How does a small antibody domain hold a surface that is part greasy and part charged? The target here, a DUF1488 domain-containing protein from Hyphomicrobiales, presents hydrophobic residues that favour close packing alongside charged ones that are costly to take out of water. The binder, a nanobody, has to suit both.

The target sequence: MKLEAIETNYTDVLDGVAFSMGCAGMRVVVIVTNEALVRMGLPMEDARRDPFLKEHLPLWQEIASAKFERGNYENRGSRVRILPRDLALVQFSRAS

The starting nanobody: DVQLVESGGGLVQPGGSLRLSCAASGDTSGIIAMGWYRQAPGKQRELVATIFPAGSEYYADSVKGRFTISRDNAKNTVYLQMNSLRPEDTAVYYCNARSVRSDDGLKDYWGQGTLVTVSS

Here is the predicted structure of the unmutated complex.
Amino acid sequence: MKLEAIETNYTDVLDGVAFSMGCAGMRVVVIVTNEALVRMGLPMEDARRDPFLKEHLPLWQEIASAKFERGNYENRGSRVRILPRDLALVQFSRAS
Amino acid sequence: DVQLVESGGGLVQPGGSLRLSCAASGDTSGIIAMGWYRQAPGKQRELVATIFPAGSEYYADSVKGRFTISRDNAKNTVYLQMNSLRPEDTAVYYCNARSVRSDDGLKDYWGQGTLVTVSS
Repeated sequence: MKLEAIETNYTDVLDGVAFSMGCAGMRVVVIVTNEALVRMGLPMEDARRDPFLKEHLPLWQEIASAKFERGNYENRGSRVRILPRDLALVQFSRAS
Repeated sequence: DVQLVESGGGLVQPGGSLRLSCAASGDTSGIIAMGWYRQAPGKQRELVATIFPAGSEYYADSVKGRFTISRDNAKNTVYLQMNSLRPEDTAVYYCNARSVRSDDGLKDYWGQGTLVTVSS
């Protein structure tokens, strides 16, 4: 099963920022954790955080899709959490 | 460190086209985004376009439909095809690579910049 982009807005939640993706007509919540954002240099108070999230939605979608395809989700597939270590799941390929 | 080598800037008439190239080399592990920023005189550097590792793309509203970012999957090289150029696209264009490593957090690497001038 593959996650698909859908129309969504960001919502603040206790442990990060949430947005939605779809899977076969069902909504899947993706949480970009505060720890992942701090790793990116964007602590909760930083005014640049919201613009960064907007400009990098495709990155979060790619990470969430990779986790979802591997079965690395929560709440029986209705939630995917993006942690600092998950930033390594999507990297450009190295030469040879 | 990551080294970025750019090419493709120049002078072009309104409505014309240019293609920018940027090759990344060195320690490219951890790169999570590559893209283009631009800075016009008296303005802050602004994001133009970004490509992500699985091929997703982001564009600033001002360039959507006119600019296309792409990547050669066999190389760490990204391109910016700029069509229907306008005088307001005049700027120095910078290649950017964003890297996240376990011990350093987010790092930005920049090319030297290439001037694009759109003028009659």

All structures and binding effects described here are computed, and none has been measured. Residues are numbered sequentially along each chain, with no antibody numbering scheme. Each variant is compared with the parent, the best design up to that point.

## P53A in CDR2

The binder's Pro53 rests against the target's Val90, Gln91 and Phe92. What is the verdict on P53A?

Very favourable: predicted binding rises sharply, and this variant becomes the parent. Ala53 still touches Val90 and Phe92, and adds a backbone hydrogen bond to the target's Glu62. Proline lacks an amide hydrogen, so freeing that donor probably helps. Other contacts shift too: the binder's Asp61 forms a salt bridge with Lys54, its Arg98 bonds to the Met40 backbone, its Ile32 trades Leu59 for Val90, and its Val100 leaves Arg39.

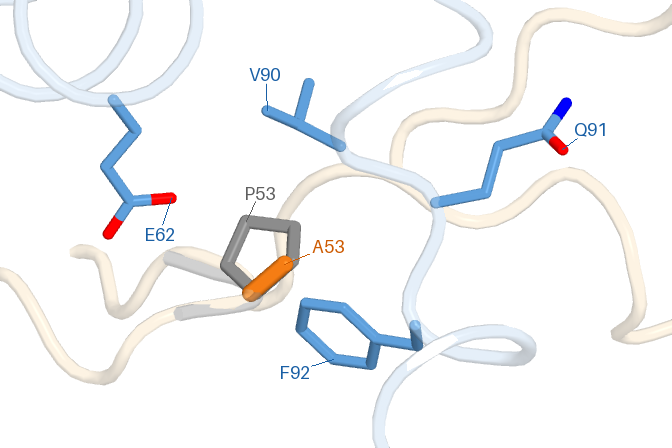
P53A beside the target's Glu62, Val90, Gln91 and Phe92, with the old side chain gray, the new one orange and target residues blue. In every panel, a dashed line is a polar contact in that particular model; the text counts only contacts that most of the models share.

## S56T in CDR2

The binder's Ser56 hydrogen-bonds to the target's Glu62 through both backbone and side chain. Does S56T favour or disfavour the complex?

The prediction disfavours it, so serine stays. Thr56 keeps those bonds and also touches the target's Pro58, so the contacts do not explain the loss. A branched side chain may sit less comfortably in this turn.

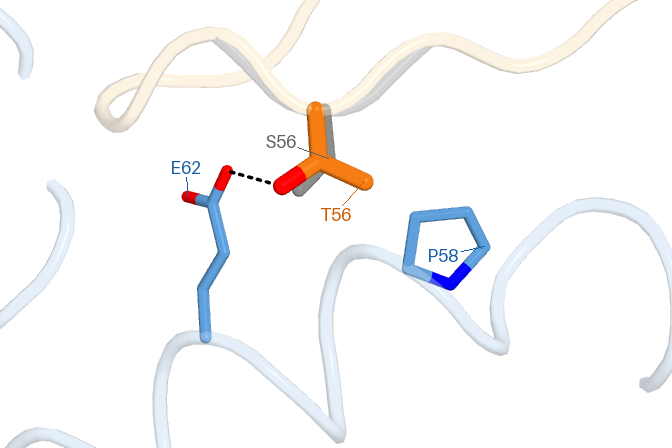
S56T with the target's Pro58 and Glu62.

## I32M in CDR1

The binder's Ile32 nestles against the target's Met40, Val90 and Gln91. Would you keep I32M or drop it?

Drop it, as predicted binding suffers badly. Met32 retains Met40 but exchanges the other partners for Leu59 and Leu87, while the binder's Ala53 picks up Gln91. Both side chains are hydrophobic, which suggests that the compact, branched shape of isoleucine matters.

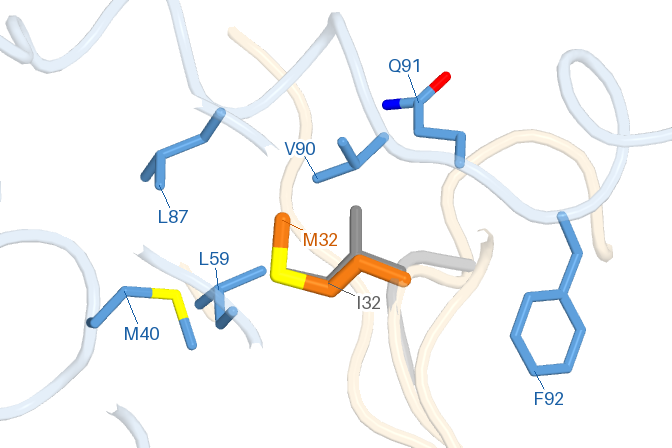
I32M among the target's Met40, Leu59, Leu87, Val90, Gln91 and Phe92.

## R101G in CDR3

The binder's Arg101 only grazes the target's Arg39 and Gln91. What does R101G do to binding?

Decline, and the predicted drop is steep. Gly101 has no lasting contact with the target, and the binder's Arg98 loses its bond to the Met40 backbone. Glycine may loosen CDR3 enough to unsettle its neighbours.

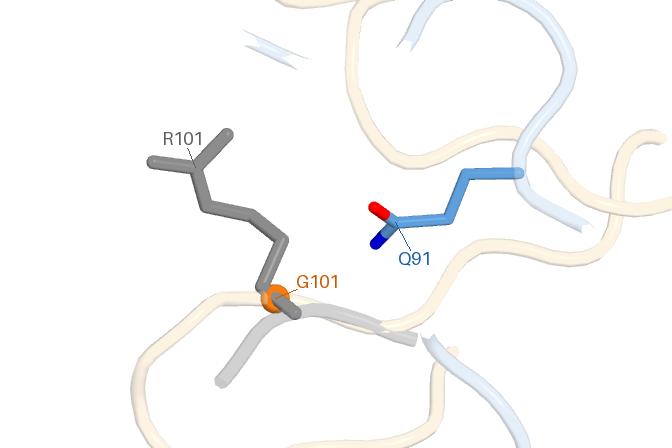
R101G near the target's Gln91.

## Y58T in CDR2

The binder's Tyr58 lies against Lys54 and Glu55 on a target helix. Is Y58T a gain-of-binding variant?

No, it is predicted to lose a great deal. Thr58 just brushes Glu55 and Pro58, and a new hydrogen bond from the binder's Tyr37 to Glu55 does not compensate. The ring probably supplies a broad surface for the carbon stems of those charged target residues, which threonine is too short to match.

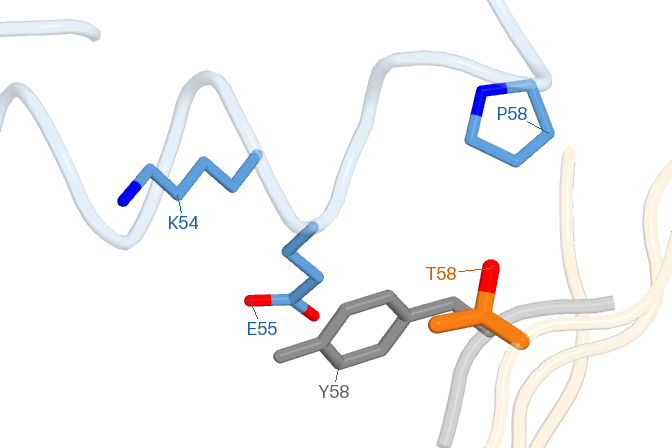
Y58T with the target's Lys54, Glu55 and Pro58.

## E57T in CDR2

The binder's Glu57 makes only glancing contact with the target's Pro58. Would E57T compromise the binder's hold?

Unlikely: the hold is predicted to tighten, and this variant becomes the parent. Thr57 is just as distant a partner for Pro58, so direct contacts offer no explanation. Removing a negative charge may help near the target's Glu55 and Glu62, or threonine may better support the binder's strand.

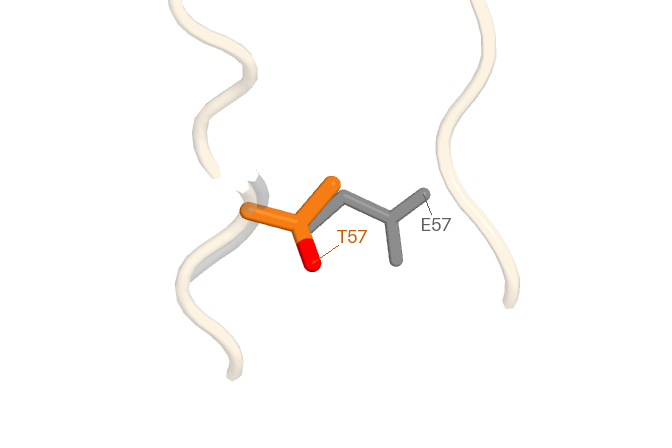
E57T, with no target residue close enough to be drawn.

## M34W in CDR1

The binder's Met34 sits against the target's Phe92, as do the binder's Ile31, Ala53 and Arg71. How would you judge M34W?

Very unfavourable, with predicted binding far down. The variant has no reliably modelled placement on the target, so its contacts are unknown. A large, rigid indole plausibly crowds the space that Phe92 occupies.

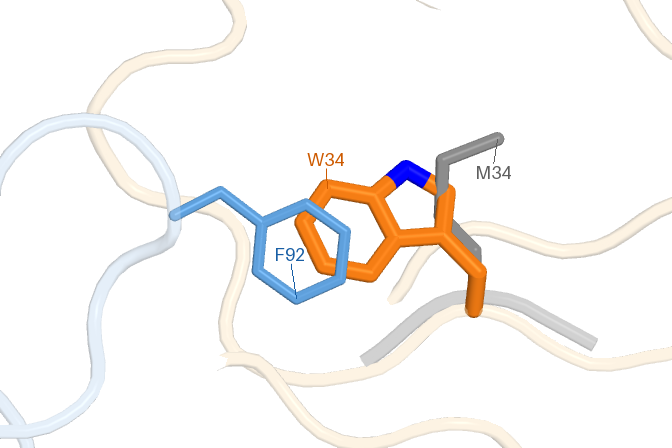
M34W laid onto the parent's pose, beside the target's Phe92.

## Y58R in CDR2

The parent's Tyr58 still covers the target's Lys54 and Glu55. Is complex formation helped or hindered by Y58R?

It is strongly hindered in the prediction, and no trustworthy arrangement of the complex emerges. Arginine could in principle pair with Glu55, but it would also bring positive charge near Lys54, and its flexible chain is probably a poor substitute for a flat ring.

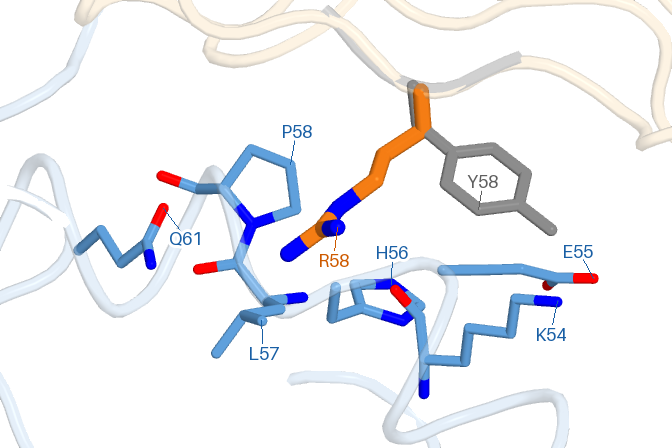
Y58R laid onto the parent's pose, along the target stretch that includes Lys54, Glu55 and Pro58.

## I32M on the current parent

The binder now carries Thr57, and its Ile32 still meets the target's Met40, Val90 and Gln91. Is I32M worth keeping in this background?

No, predicted binding again suffers heavily. Met32 once more settles against Met40, Leu59 and Leu87, and the binder's Ala53 again gains Gln91. The apparent mismatch in shape persists with either residue at position 57.

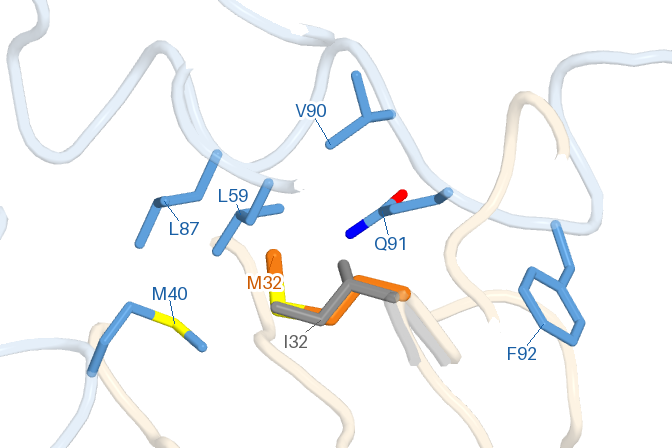
I32M with the target's Met40, Leu59, Leu87, Val90, Gln91 and Phe92.

## S29H in CDR1

The binder's Ser29 shares a hydrogen bond, involving backbone, with Ser93 in the target's C-terminal tail. Which word describes the consequence of S29H?

Decline, according to the prediction. His29 loses that bond and only skims the target's Gln91. A small residue may be what lets this part of CDR1 approach the tail.

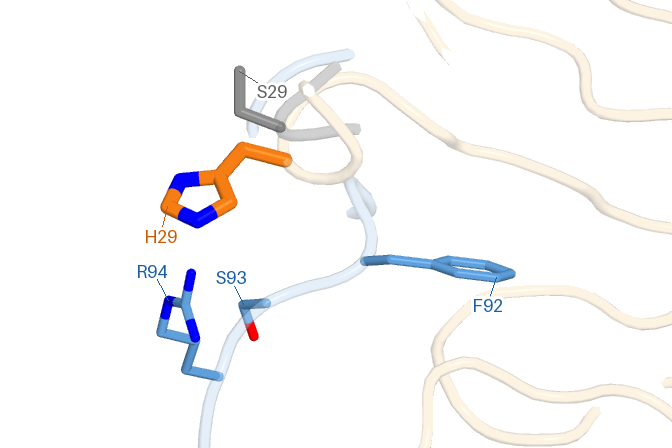
S29H near the target's Phe92, Ser93 and Arg94.

## L106V in CDR3

The binder's Leu106 leans on the target's Met40. Should L106V count as a gain in binding?

No, the predicted effect is about neutral, and the parent keeps leucine. Val106 touches both Met40 and Arg39 and forms a backbone-to-backbone hydrogen bond with the latter. The added contacts may simply offset the smaller hydrophobic side chain.

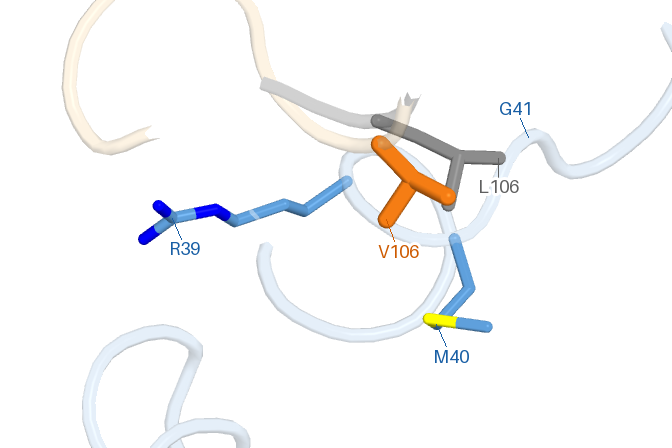
L106V beside the target's Arg39, Met40 and Gly41.

## Y58G in CDR2

The ring of the binder's Tyr58 spans the target's Lys54 and Glu55. Is Y58G likely to weaken the grip?

Yes, severely so in the prediction, which cannot place the variant with confidence. Glycine removes the entire packing surface and makes the backbone more flexible, and either could contribute.

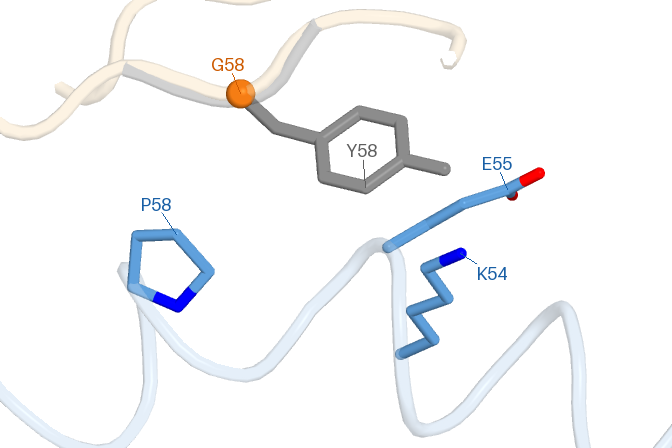
Y58G laid onto the parent's pose, with the target's Lys54, Glu55 and Pro58.

## S56H in CDR2

The binder's Ser56 offers both its hydroxyl and its backbone to the target's Glu62. What verdict does S56H deserve?

Very unfavourable: predicted binding falls far, and no dependable model of the complex results. Histidine can donate hydrogen bonds, but probably not from where the short serine does. Together with the milder loss for threonine, this suggests little tolerance for extra bulk.

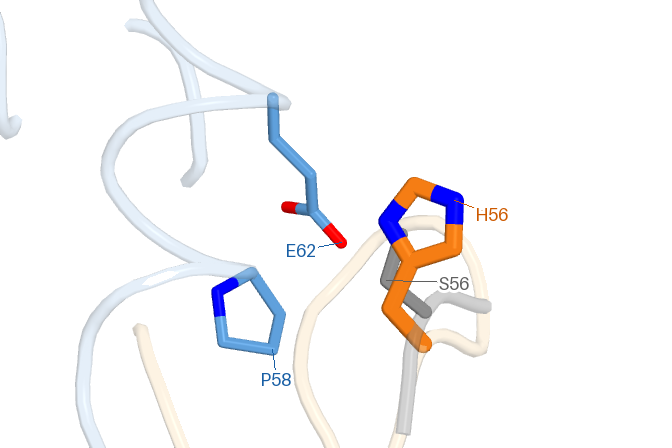
S56H with the target's Pro58 and Glu62.

## A54Y in CDR2

The binder's Ala54 touches the target's Glu62 and bonds to it through its backbone. Is the complex favoured or disfavoured by A54Y?

It is heavily disfavoured in the prediction. Tyr54 keeps Glu62, reaches the target's Val90 and bonds to the Leu89 backbone. Meanwhile, the binder's Arg98 loses its hydrogen bond to Met40, and its Val100 loses one to Gln91. The ring seems to win local contacts at the expense of how CDR3 sits.

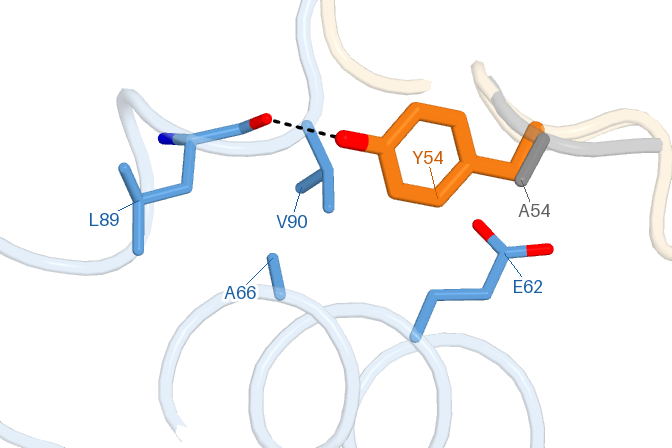
A54Y among the target's Glu62, Ala66, Leu89 and Val90.

## V100A in CDR3

The binder's Val100 contacts the target's Leu87 and makes a backbone hydrogen bond to Gln91. Would you keep or discard V100A?

Discard it, since predicted binding suffers. Ala100 preserves the hydrogen bond but no longer reaches Leu87, so the lost hydrophobic packing is the likely cause.

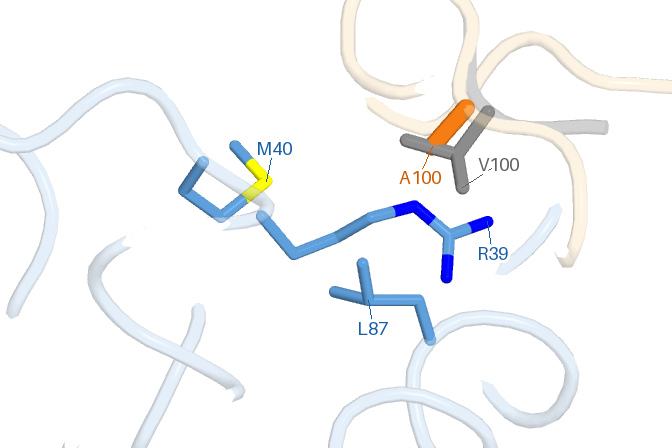
V100A near the target's Arg39, Met40 and Leu87.

## Y58N in CDR2

The binder's Tyr58 meets the target's Lys54 and Glu55 through packing. How would you sum up Y58N?

Decline, by a wide predicted margin. Asn58 hydrogen-bonds to the Glu55 backbone, but the packing disappears, along with the binder's Asp61 salt bridge to Lys54 and its Arg98 bond to Met40. As with threonine, arginine and glycine, the missing aromatic ring looks like the problem.

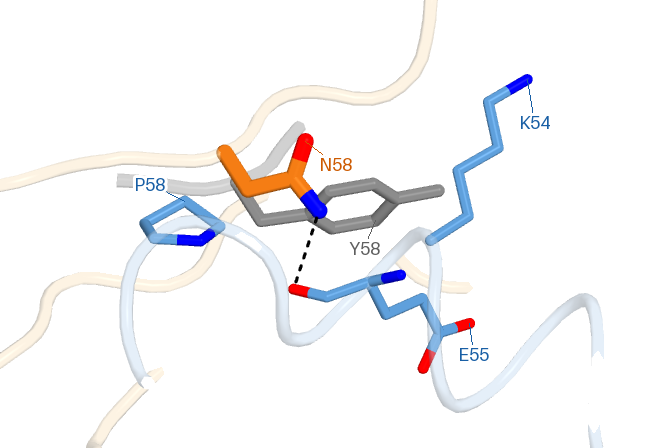
Y58N with the target's Lys54, Glu55 and Pro58.

## A54R in CDR2

The binder's Ala54 sits against the target's Glu62, held by a backbone hydrogen bond. Does A54R gain binding?

Yes, a gain is predicted, and this variant becomes the parent. Arg54 keeps the existing contacts, adds a hydrogen bond to the Glu62 backbone and forms a salt bridge with the target's Glu69. The binder's Ser56 also settles against Pro58. Unlike tyrosine, the slender, flexible arginine can apparently follow the helix to a complementary charge without disturbing CDR3.

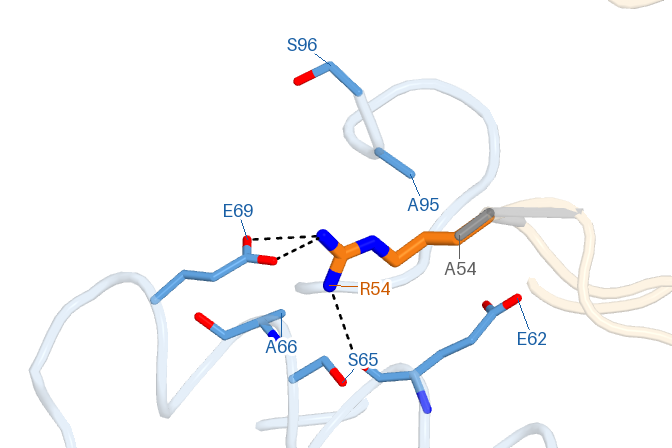
A54R with the target's Glu62, Ser65, Ala66 and Glu69.

## D103S in CDR3

The binder's Asp103 has no persistent partner on the target. Would D103S loosen the hold?

Unlikely: the predicted hold stays about the same, and the parent is unchanged. Ser103 makes no lasting contact either. Losing a negative charge here brings no evident benefit, probably because the residue lies outside the interface.

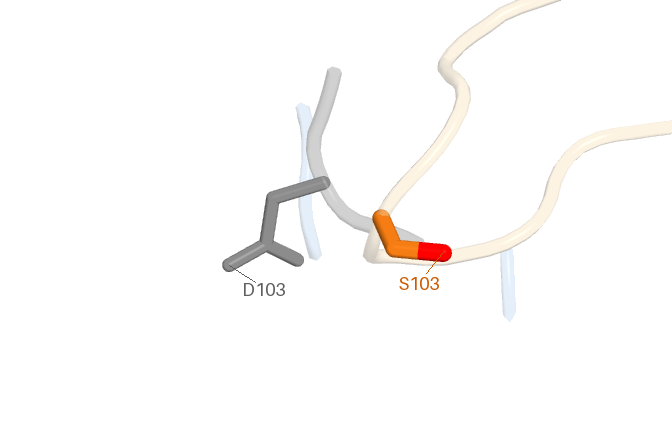
D103S with the parent laid onto the variant's pose, and no target residue close enough to be drawn.

## R54H in CDR2

The binder's Arg54 engages the target's Glu62 and pairs with Glu69. What is your verdict on R54H?

Very unfavourable, with predicted binding far lower and the binder's placement uncertain. Histidine is shorter and mostly uncharged at neutral pH, so it is unlikely to sustain the salt bridge. Alanine manages without that bridge, however, so the ring itself may fit poorly, as with tyrosine.

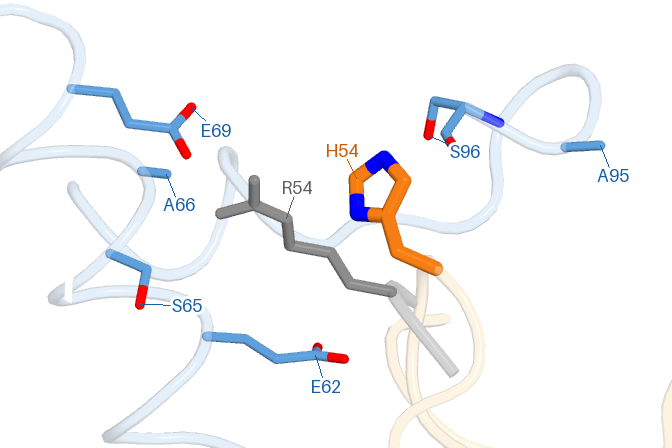
R54H with the target's Glu62, Ser65, Ala66 and Glu69.

## What this target wants

The best design is P53A/A54R/E57T. It is predicted to bind far better than the starting nanobody, and its interface is modelled with confidence.

Its sequence: DVQLVESGGGLVQPGGSLRLSCAASGDTSGIIAMGWYRQAPGKQRELVATIFARGSTYYADSVKGRFTISRDNAKNTVYLQMNSLRPEDTAVYYCNARSVRSDDGLKDYWGQGTLVTVSS

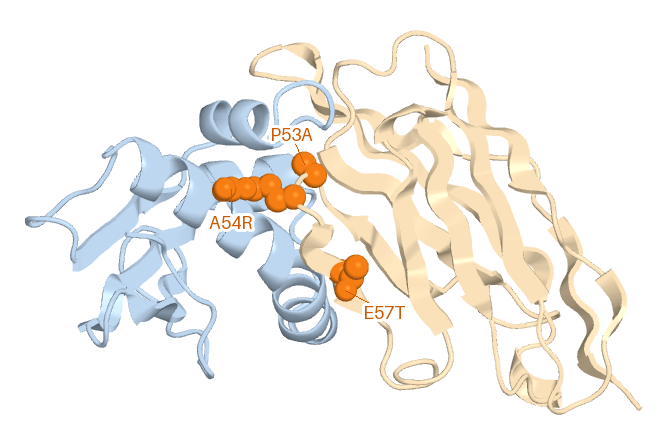
The whole final complex, with the target pale blue, the binder pale orange and the side chains that differ from the start shown as orange spheres.

The predictions favour a CDR2 that surrounds the target's Glu62 with hydrogen bonds from binder positions 53 to 56. That means alanine over proline at 53, a small serine at 56, and a long, positive arginine at 54 to reach Glu69. Threonine is preferred to glutamate at 57, though it hardly touches the target. Binder position 58 calls for its tyrosine ring against Lys54 and Glu55, with the framework's Asp61 supplying a salt bridge to Lys54.

On the hydrophobic side, the models favour fitted shapes: the binder's Ile32 against Met40 and Val90, its Met34 against Phe92, and its Val100 against Leu87. Serine is preferred to histidine at binder position 29, next to the target's tail. Position 106 accepts leucine or valine, and 103 accepts aspartate or serine.

The changes predicted to be most costly in the binder are rings at 34, 54 or 56, methionine at 32, glycine at 101, and every tested replacement of Tyr58. A new contact alone is a poor guide here, since several variants gain one and still lose predicted binding.